The starting design is an antibody Fv directed at a DUF1659 domain-containing protein from Synergistales. All structures and binding outcomes described here are computational predictions, and none comes from an assay.

Target sequence: MASYIPVQSRLNIRVQVGTDAEGKPVLANLNIRDIDPAATAEAIASVTQAIGSLLAYPVVDTYKIDTDELDTAA

Starting design: VH: EVQLQQSGPELVKPGASVKMSCKASGYTSLFGDMHWVKQKPGQGLEWIGYIIPLVGYTKYNEKFKGKATLTSDKSSSTAYMELSSLTSEDSAVYYCARSARDDYWGQGTLVTVSA VL: DIVMTQSPATLSVTPGDRVSLSCRASQSVDVYLHWYRQKSHESPRLLIKYVKRLESGIPSRFSGSGSGSDFTLSINSVEPEDVGVYYCQNRYRAPYTFGSGTKLEIK

Predicted starting complex, target first:
Amino acid sequence: MASYIPVQSRLNIRVQVGTDAEGKPVLANLNIRDIDPAATAEAIASVTQAIGSLLAYPVVDTYKIDTDELDTAA
Amino acid sequence: EVQLQQSGPELVKPGASVKMSCKASGYTSLFGDMHWVKQKPGQGLEWIGYIIPLVGYTKYNEKFKGKATLTSDKSSSTAYMELSSLTSEDSAVYYCARSARDDYWGQGTLVTVSA
Amino acid sequence: DIVMTQSPATLSVTPGDRVSLSCRASQSVDVYLHWYRQKSHESPRLLIKYVKRLESGIPSRFSGSGSGSDFTLSINSVEPEDVGVYYCQNRYRAPYTFGSGTKLEIK
């Protein structure tokens, strides 16, 4: 009866902030901490889209990063 | 520490609307969820919905769509709930709550709908 | 919607008793189950999140167990300050429904 018990979750949103001398994208990370571990992909997509609209930079991708504690039944 | 301060009690007539506020102090995260909960006198808790204040994303309990409207003001760290077309069934205490890393609840706003 | 069913509706006990409050979900909520206590004329207070993680400042006499759809809040030695109504809440998916509550009374 082992389970994963949520500890914390965050979003990492990568945006393109420029290009380097070789024409490669330069990326920046925006980290949003303490999000609901049970957040749906729909809610996260909405947040990502809204953030893209607020910034001057296009969003490249978004990751949900979860930290869980393994609880082993005794 | 974080505190959620809600607006004062409201006495309103049937058919009117009321807008209440929930202001967070000591809290700077713009991406957290603010939840709203209804409790009729002597009864249990009923989840209304949440808003993500920075982006205005809302999720509603279907039961409250058309009744409750959640908005926010990013610059003042304040979330709002408006209840429309009030009836006696809307008489309740309404709580705001933030539930991310820690649990914070406002003190509640009493709404009394009286003819 | 996930329906949360709590039993018993009222529990009258003597200080020092061990008590267990039941919460059942109509569908699995995995471990996304929280417990609250509401004292008279107060806001609810989170006691336990994710089935068994005690919130800061909550005495160790409180514990939680279960997973999926069947959950228990236990108080191993009830104290007079524990009176109030206890609610479980589904945090698995919206709507984040609450149980009907268990009122704990001291005799």
């Amino acid at each position: 009866m082992a389970s994963y018990i949520p500890v914390q979750s965050r979003l990492n949103i990568r945006v393109q902030v420029g290009t380097d001398a070789e024409g490669k994208p330069v990326l920046a990370n925006l980290n949003i901490r303490d999000i609901d571990p049970a957040a749906t992909a729909e809610a996260i997509a909405s947040v990502t889209q809204a953030i893209g609209s607020l910034l001057a930079y296009p969003v490249v991708d978004t990751y949900k990063i979860d930290t869980d504690e393994l609880d082993t039944a005794a | 520490e974080v505190q959620l301060q809600q607006s004062g009690p409201e006495l309103v007539k049937p058919g009117a609307s009321v807008k209440m506020s929930c202001k967070a102090s000591g809290y700077t995260s713009l991406f957290g969820d603010m939840h709203w909960v209804k409790q009729k006198p002597g009864q249990g808790l009923e989840w209304i919905g949440y808003i993500i204040p920075l982006v205005g994303y809302t999720k509603y309990n279907e039961k409250f769509k058309g009744k409750a409207t959640l908005t926010s003001d990013k610059s003042s760290s304040t979330a709002y709930m408006e209840l429309s077309s009030l009836t006696s069934e809307d008489s309740a205490v309404y709580y705001c709550a933030r539930s991310a890393r820690d649990d914070y609840w406002g003190q509640g706003t009493l709404v009394t709908v009286s003819a | 919607d996930i329906v949360m069913t709590q039993s018993p509706a009222t529990l009258s006990v003597t200080p020092g008793d061990r008590v267990s409050l039941s919460c059942r979900a109509s569908q699995s909520v995995d471990v996304y189950l929280h417990w609250y206590r509401q004292k008279s004329h107060e806001s609810p207070r989170l006691l336990i999140k994710y089935v068994k993680r005690l919130e800061s400042g909550i005495p160790s006499r409180f514990s939680g167990s279960g997973s999926g759809s069947d959950f228990t809040l236990s108080i191993n030695s009830v104290e007079p300050e524990d009176v109030g109504v206890y609610y479980c809440q589904n945090r698995y998916r919206a709507p984040y429904t609450f149980g009907s509550g268990t009122k704990l009374e001291i005799k």

Residues are numbered sequentially along each chain, not by an antibody scheme. The heavy chain lies against a target helix and the neighboring strand and loop. Heavy F31 rests on target I32 and I51, heavy V55 on target A50, and heavy Y57 on target A43 and S46. At the loop, heavy R101 forms a salt bridge with target D34, while heavy D33 sits near the like charge of target D36.

The light chain covers target I5 to V7, along with target P37 and A38. Light K52 and R53 pair with target D71 and E69, respectively. Each variant is built on the incumbent, the best design so far, and compared with it.

## Light R53→G

Light R53, in CDR-L2, hydrogen-bonds to the backbone of target P6, lies against target V7 and pairs with target E69. The predicted verdict on light R53→G is a loss, and the starting design remains the incumbent.

The variant yields no reliable pose, so its contacts cannot be read. Glycine removes the whole side chain and loosens the backbone, which plausibly costs the light chain an anchor.

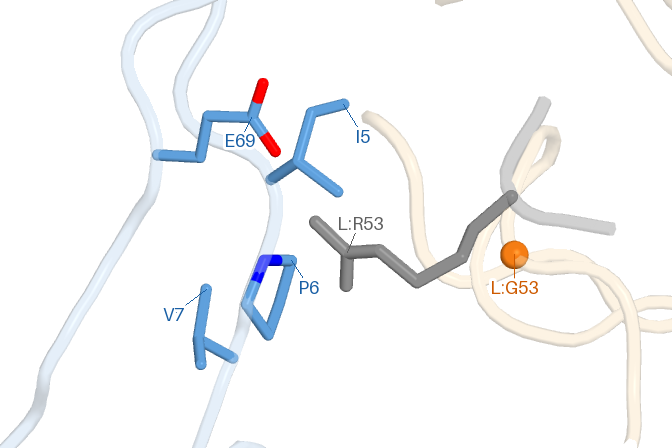
Light R53→G beside target I5, P6, V7 and E69, with the old side chain in gray, the new one in orange and target residues in blue. Here and below, any dashes link polar atoms that lie close in one sampled model; the description keeps to bonds found in a majority of the models.

## Heavy F31→I/A100→S

Heavy F31, in CDR-H1, contacts target I32 and I51, while heavy A100, in CDR-H3, only grazes target D34. The computed effect on binding is neutral, and neither substitution is kept.

The isoleucine holds target I32 and trades target I51 for V47, which heavy I52 now also touches. The serine stays at the margin of target D34. One hydrophobic side chain seems able to replace another on this nonpolar patch.

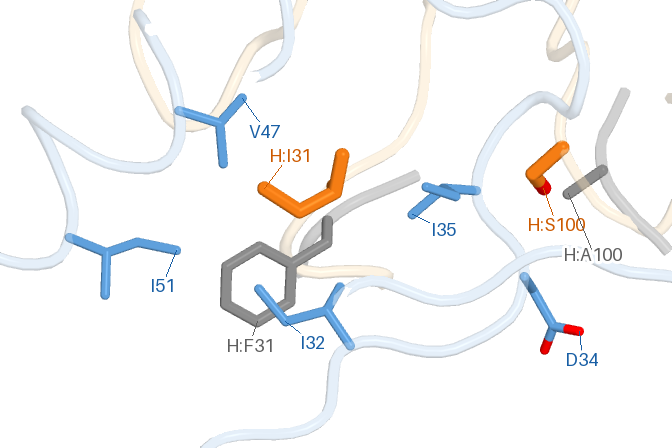
Heavy F31→I/A100→S with target I32, D34, I35, V47 and I51.

## Heavy D33→R

Heavy D33 places its negative charge near target D36. For the heavy D33→R variant, predicted binding persists about unchanged, and the incumbent stands.

The arginine meets target D36 and forms a salt bridge, yet replacing a like charge with an opposite one brings no clear benefit. The cost of desolvating and ordering a long charged side chain may cancel the attraction.

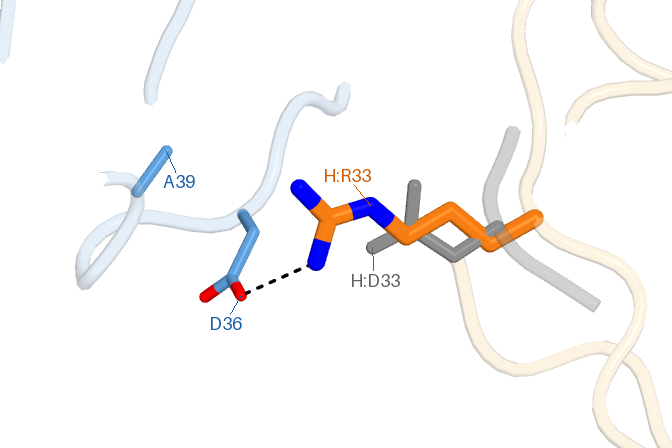
Heavy D33→R with target D36 and A39.

## Heavy Y57→N/light V31→F

Heavy Y57, in CDR-H2, lies over target A43 and S46, and light V31, in CDR-L1, touches target I5. Carrying both substitutions, the binder is expected to bind much like the incumbent, which stays in place.

Neither new residue makes a lasting contact, and the Fv adopts a different pose. The tie therefore says little about what either position contributes in the original arrangement.

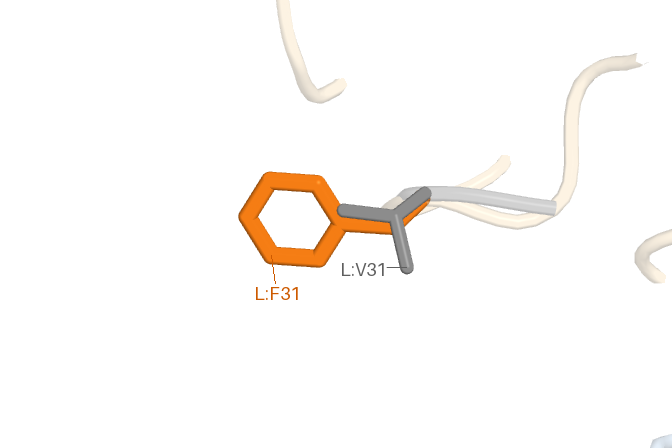
Light V31→F, with the old binder laid onto the new pose and no target residue near enough to draw.

## Heavy V55→S

Heavy V55, in CDR-H2, rests against A50 on the target helix. Bearing this substitution, the binder is predicted to bind the target far more strongly, and it becomes the incumbent.

The serine sits against target S46 and hydrogen-bonds to it. Nearby, heavy I52 gains contact with target V47, and heavy Y57 with target E42. A small hydroxyl side chain probably suits this polar spot on the helix and lets the rest of the loop settle closer.

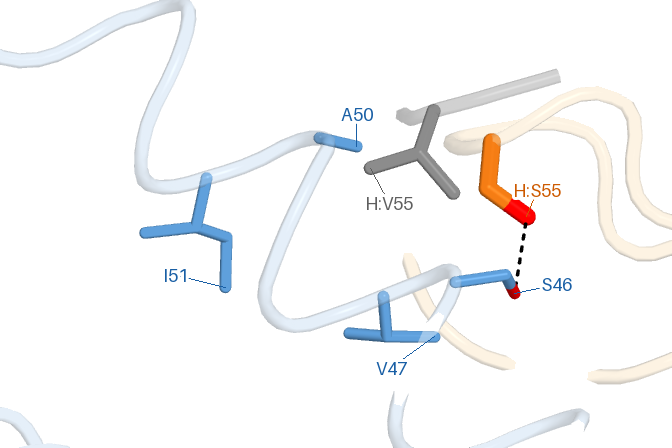
Heavy V55→S with target S46, V47, A50 and I51.

## Heavy G32→N/D33→P

Heavy G32 has no persistent target contact, and heavy D33 still lies near target D36. The predicted verdict on this pair is a gain, and both substitutions join heavy S55 in the incumbent.

The asparagine hydrogen-bonds to the backbone of target D34 and D36 and leans on target I35. The proline makes no steady contact, and light R53 picks up target I5. An amide is well suited to exposed loop backbone, and the proline removes a like charge and may stiffen CDR-H1. Because they arrive together, neither can take the credit alone.

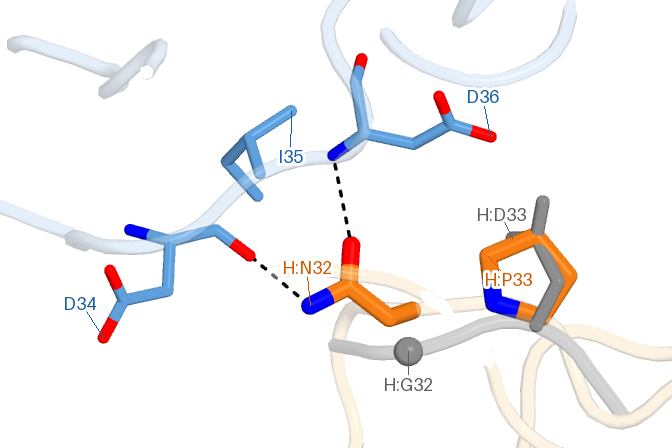
Heavy G32→N/D33→P with target D34, I35 and D36.

## Heavy S55→T/Y57→H

Heavy S55 hydrogen-bonds to target S46. Heavy Y57 now hydrogen-bonds to target E42 and lies along target E42, A43 and S46. The computed effect of the two substitutions is unfavorable for binding, so both are dropped.

The threonine keeps the bond to target S46 and adds contact with target V47. The histidine covers the same residues as the tyrosine but lacks its hydrogen bond. Heavy I52 loses target V47, and heavy L54 loses target I51. The added methyl may crowd its neighbors off the helix, the missing bond may matter, or both.

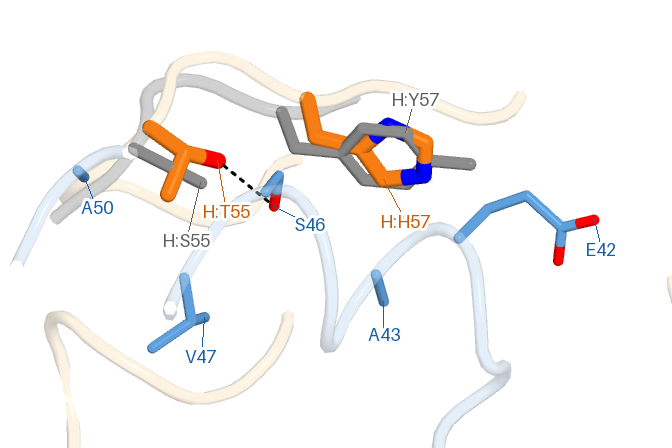
Heavy S55→T/Y57→H with target E42, A43, S46, V47 and A50.

## Heavy L54→Q/Y57→N

Heavy L54 covers target A50 and I51, while heavy Y57 spans target E42, A43 and S46. For this variant, predicted binding deteriorates sharply, and the incumbent is retained.

The glutamine only brushes target A50 and L54, and the asparagine reaches just target S46. Light R53 also loses target I5. Polar amides at both ends of the CDR-H2 contact probably leave too much of the helix uncovered. Heavy Y57→N was part of an earlier tie, but in another pose, so the loss cannot be pinned on either substitution.

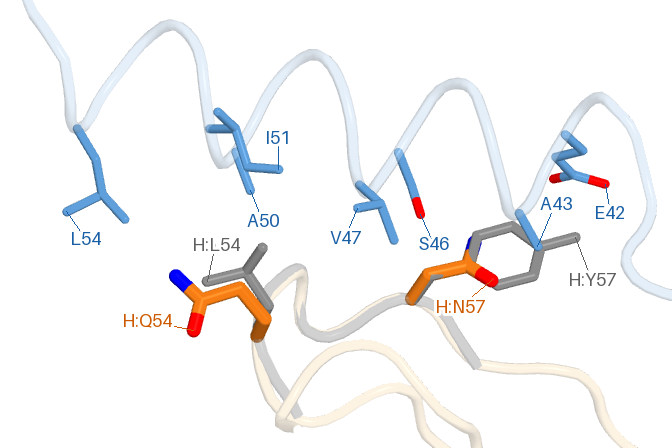
Heavy L54→Q/Y57→N with target E42, A43, S46, V47, A50, I51 and L54.

## Heavy F31→I/R101→T

Heavy F31 contacts target I32, V47 and I51. Heavy R101 forms a salt bridge with target D34 but also lies close to the positive charge of target R33. Carrying this pair, the binder is modelled to bind about as well as the incumbent, and it is not adopted.

The isoleucine touches target I32, I35 and V47, again finding hydrophobic partners. The threonine hydrogen-bonds to target D34. Giving up the salt bridge may be offset by that bond and by relief from the repulsion with target R33.

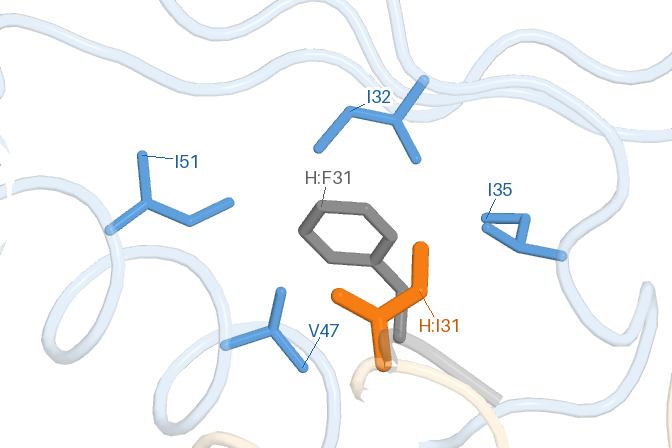
Heavy F31→I with target I32, I35, V47 and I51.

## Heavy A100→G

Heavy A100 makes only glancing contact with target D34. Bearing heavy A100→G, the binder is predicted to bind with essentially unchanged strength, and alanine stays.

The glycine is just as peripheral to target D34. Together with the earlier serine, this suggests that the choice among small residues matters little here.

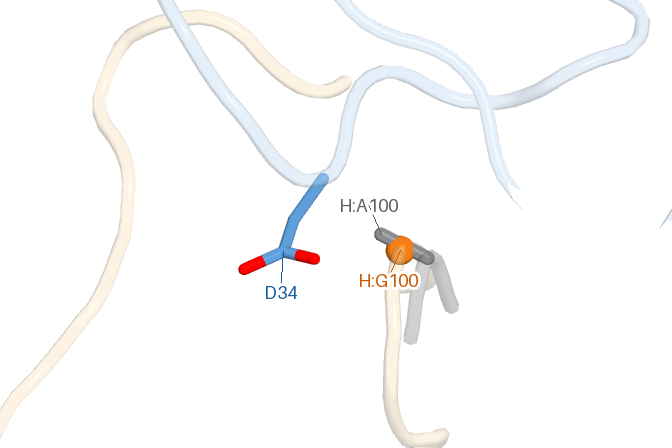
Heavy A100→G with target D34.

## Heavy P33→N

Heavy P33 has no consistent contact with the target. The predicted verdict on heavy P33→N is neutral, so the incumbent keeps its proline.

The asparagine skims target D36. Heavy R101 no longer rests against target D34, nor light R53 against target I5, with no evident net cost. Proline's rigidity thus seems unnecessary for the earlier gain, which more likely reflects heavy N32, the removal of the aspartate, or both.

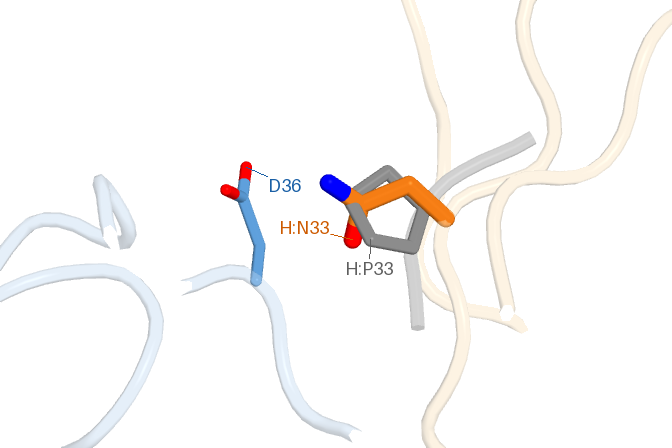
Heavy P33→N with target D36.

## Heavy P33→D/I52→M

Heavy P33 makes no steady contact, while heavy I52, in CDR-H2, sits on target A43 and V47. The computed effect is unfavorable for binding, and neither substitution is carried forward.

The aspartate restores the like charge near target D36. The methionine keeps the isoleucine's partners, but light K52 and R53 both lose target I5. Repulsion is a possible cause, although reversing this charge in the starting design made no clear difference. The more flexible methionine could also be responsible.

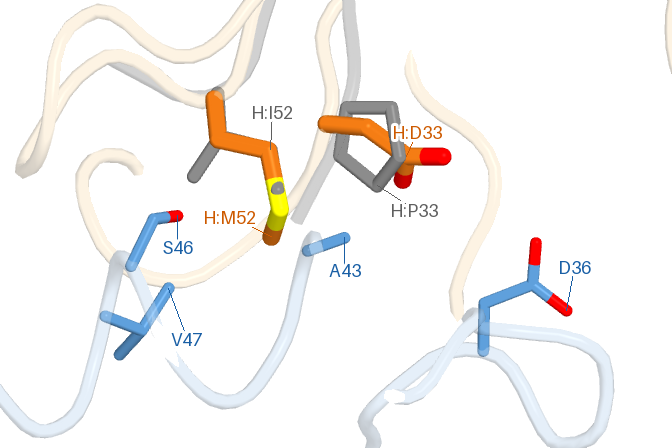
Heavy P33→D/I52→M with target D36, A43, S46 and V47.

## Heavy S55→Y/light K52→L

Heavy S55 hydrogen-bonds to target S46. Light K52, in CDR-L2, touches target I5 and forms a salt bridge with target D71. For this variant, binding is expected to deteriorate greatly, and the incumbent is unchanged.

The tyrosine lies on target A50 without the bond to target S46. Heavy I52 loses target A43 and V47, and heavy L54 loses target A50, suggesting that the large ring props CDR-H2 away from the helix. The leucine keeps target I5 but cannot pair with target D71. Light V31 gains target P6, evidently too little to compensate. Either substitution could account for much of the loss.

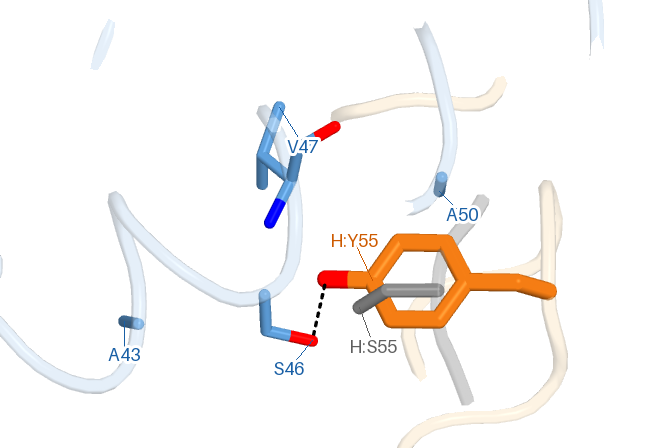
Heavy S55→Y with target A43, S46, V47 and A50.

## Heavy R101→T/light V51→L

Heavy R101 pairs with target D34 while lying near target R33, and light V51, in CDR-L2, has no stable target contact. Carrying these substitutions, the binder is predicted to bind better than the incumbent and takes its place.

The threonine hydrogen-bonds to target D34 through both its side chain and its backbone. Heavy T28 now touches and hydrogen-bonds to that aspartate too, and heavy R98 supplies a salt bridge to it. The longer leucine reaches target I5. A smaller residue at heavy 101 may let other partners gather around target D34. However, the same threonine gave only a tie alongside heavy F31→I, so the gain belongs to the pair.

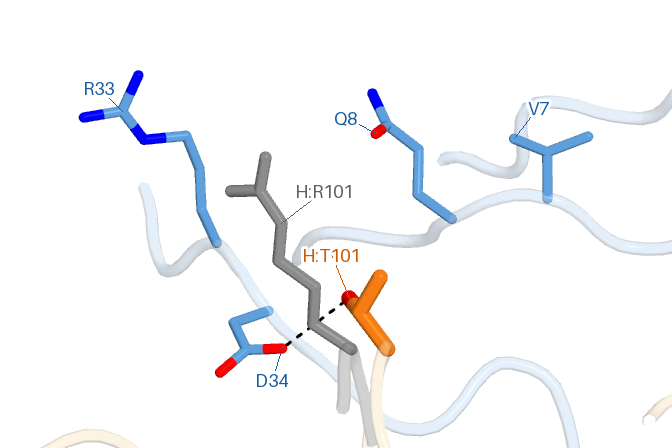
Heavy R101→T with target V7, Q8, R33 and D34.

## Heavy N32→I/light R53→W

Heavy N32 hydrogen-bonds to the backbone of target D34 and D36 and contacts target I35. Light R53 lies on target I5 and V7 and pairs with target E69. Bearing these substitutions, the binder is predicted to bind far less strongly, and both are discarded.

The isoleucine has no side-chain group for hydrogen bonding and hardly reaches target D34, which also loses heavy T28 and R98. The tryptophan covers target I5, V7 and E69 and bonds to the backbone of target P6, but the salt bridge is gone. Light Y32 gains target P37. The added packing apparently cannot replace the polar interactions lost on both chains, though their shares are not separable.

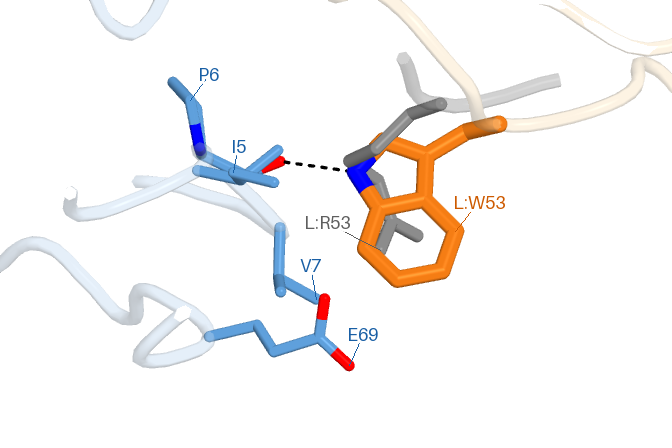
Light R53→W with target I5, P6, V7 and E69.

## The final design

The best design overall carries heavy G32→N/D33→P/V55→S/R101→T and light V51→L. It is predicted to bind far better than the starting design, and its interface is modelled with confidence.

Final design: VH: EVQLQQSGPELVKPGASVKMSCKASGYTSLFNPMHWVKQKPGQGLEWIGYIIPLSGYTKYNEKFKGKATLTSDKSSSTAYMELSSLTSEDSAVYYCARSATDDYWGQGTLVTVSA VL: DIVMTQSPATLSVTPGDRVSLSCRASQSVDVYLHWYRQKSHESPRLLIKYLKRLESGIPSRFSGSGSGSDFTLSINSVEPEDVGVYYCQNRYRAPYTFGSGTKLEIK

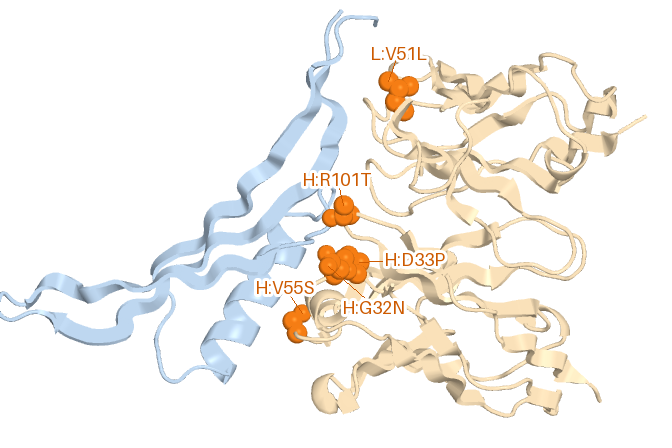
The whole final complex, with the target in pale blue, the binder in pale orange and the side chains that differ from the start as orange spheres.

## What the predictions favor

On the target helix, the predictions favor a small hydroxyl side chain at heavy 55, facing target S46. Serine there is the only substitution shown to give a large predicted gain by itself. Around it, hydrophobic heavy I52 and L54 cover target A43, V47, A50 and I51, and aromatic heavy Y57 extends to target E42. Heavy 31 appears to accept either phenylalanine or isoleucine against target I32.

At the acidic target loop, they favor a network of polar partners. Heavy N32 binds the backbone, heavy T28, R98 and T101 surround target D34, and heavy S99, light Y50 and light R91 engage target D36. Heavy 33 tolerates proline or asparagine, and heavy 100 tolerates small residues. An extra salt bridge from heavy 33 brings no predicted advantage.

Along the target strands, they favor hydrophobic cover for target I5 from light V31 and L51, with positive side chains at light 52 and 53 for target D71 and E69.

The clearest thing to avoid is glycine at light 53. The other warnings come from paired substitutions and are less certain individually: more bulk at heavy 55, polar or shorter replacements for heavy L54 and Y57, aspartate at heavy 33 with methionine at heavy 52, and hydrophobic replacements for heavy N32, light K52 or light R53.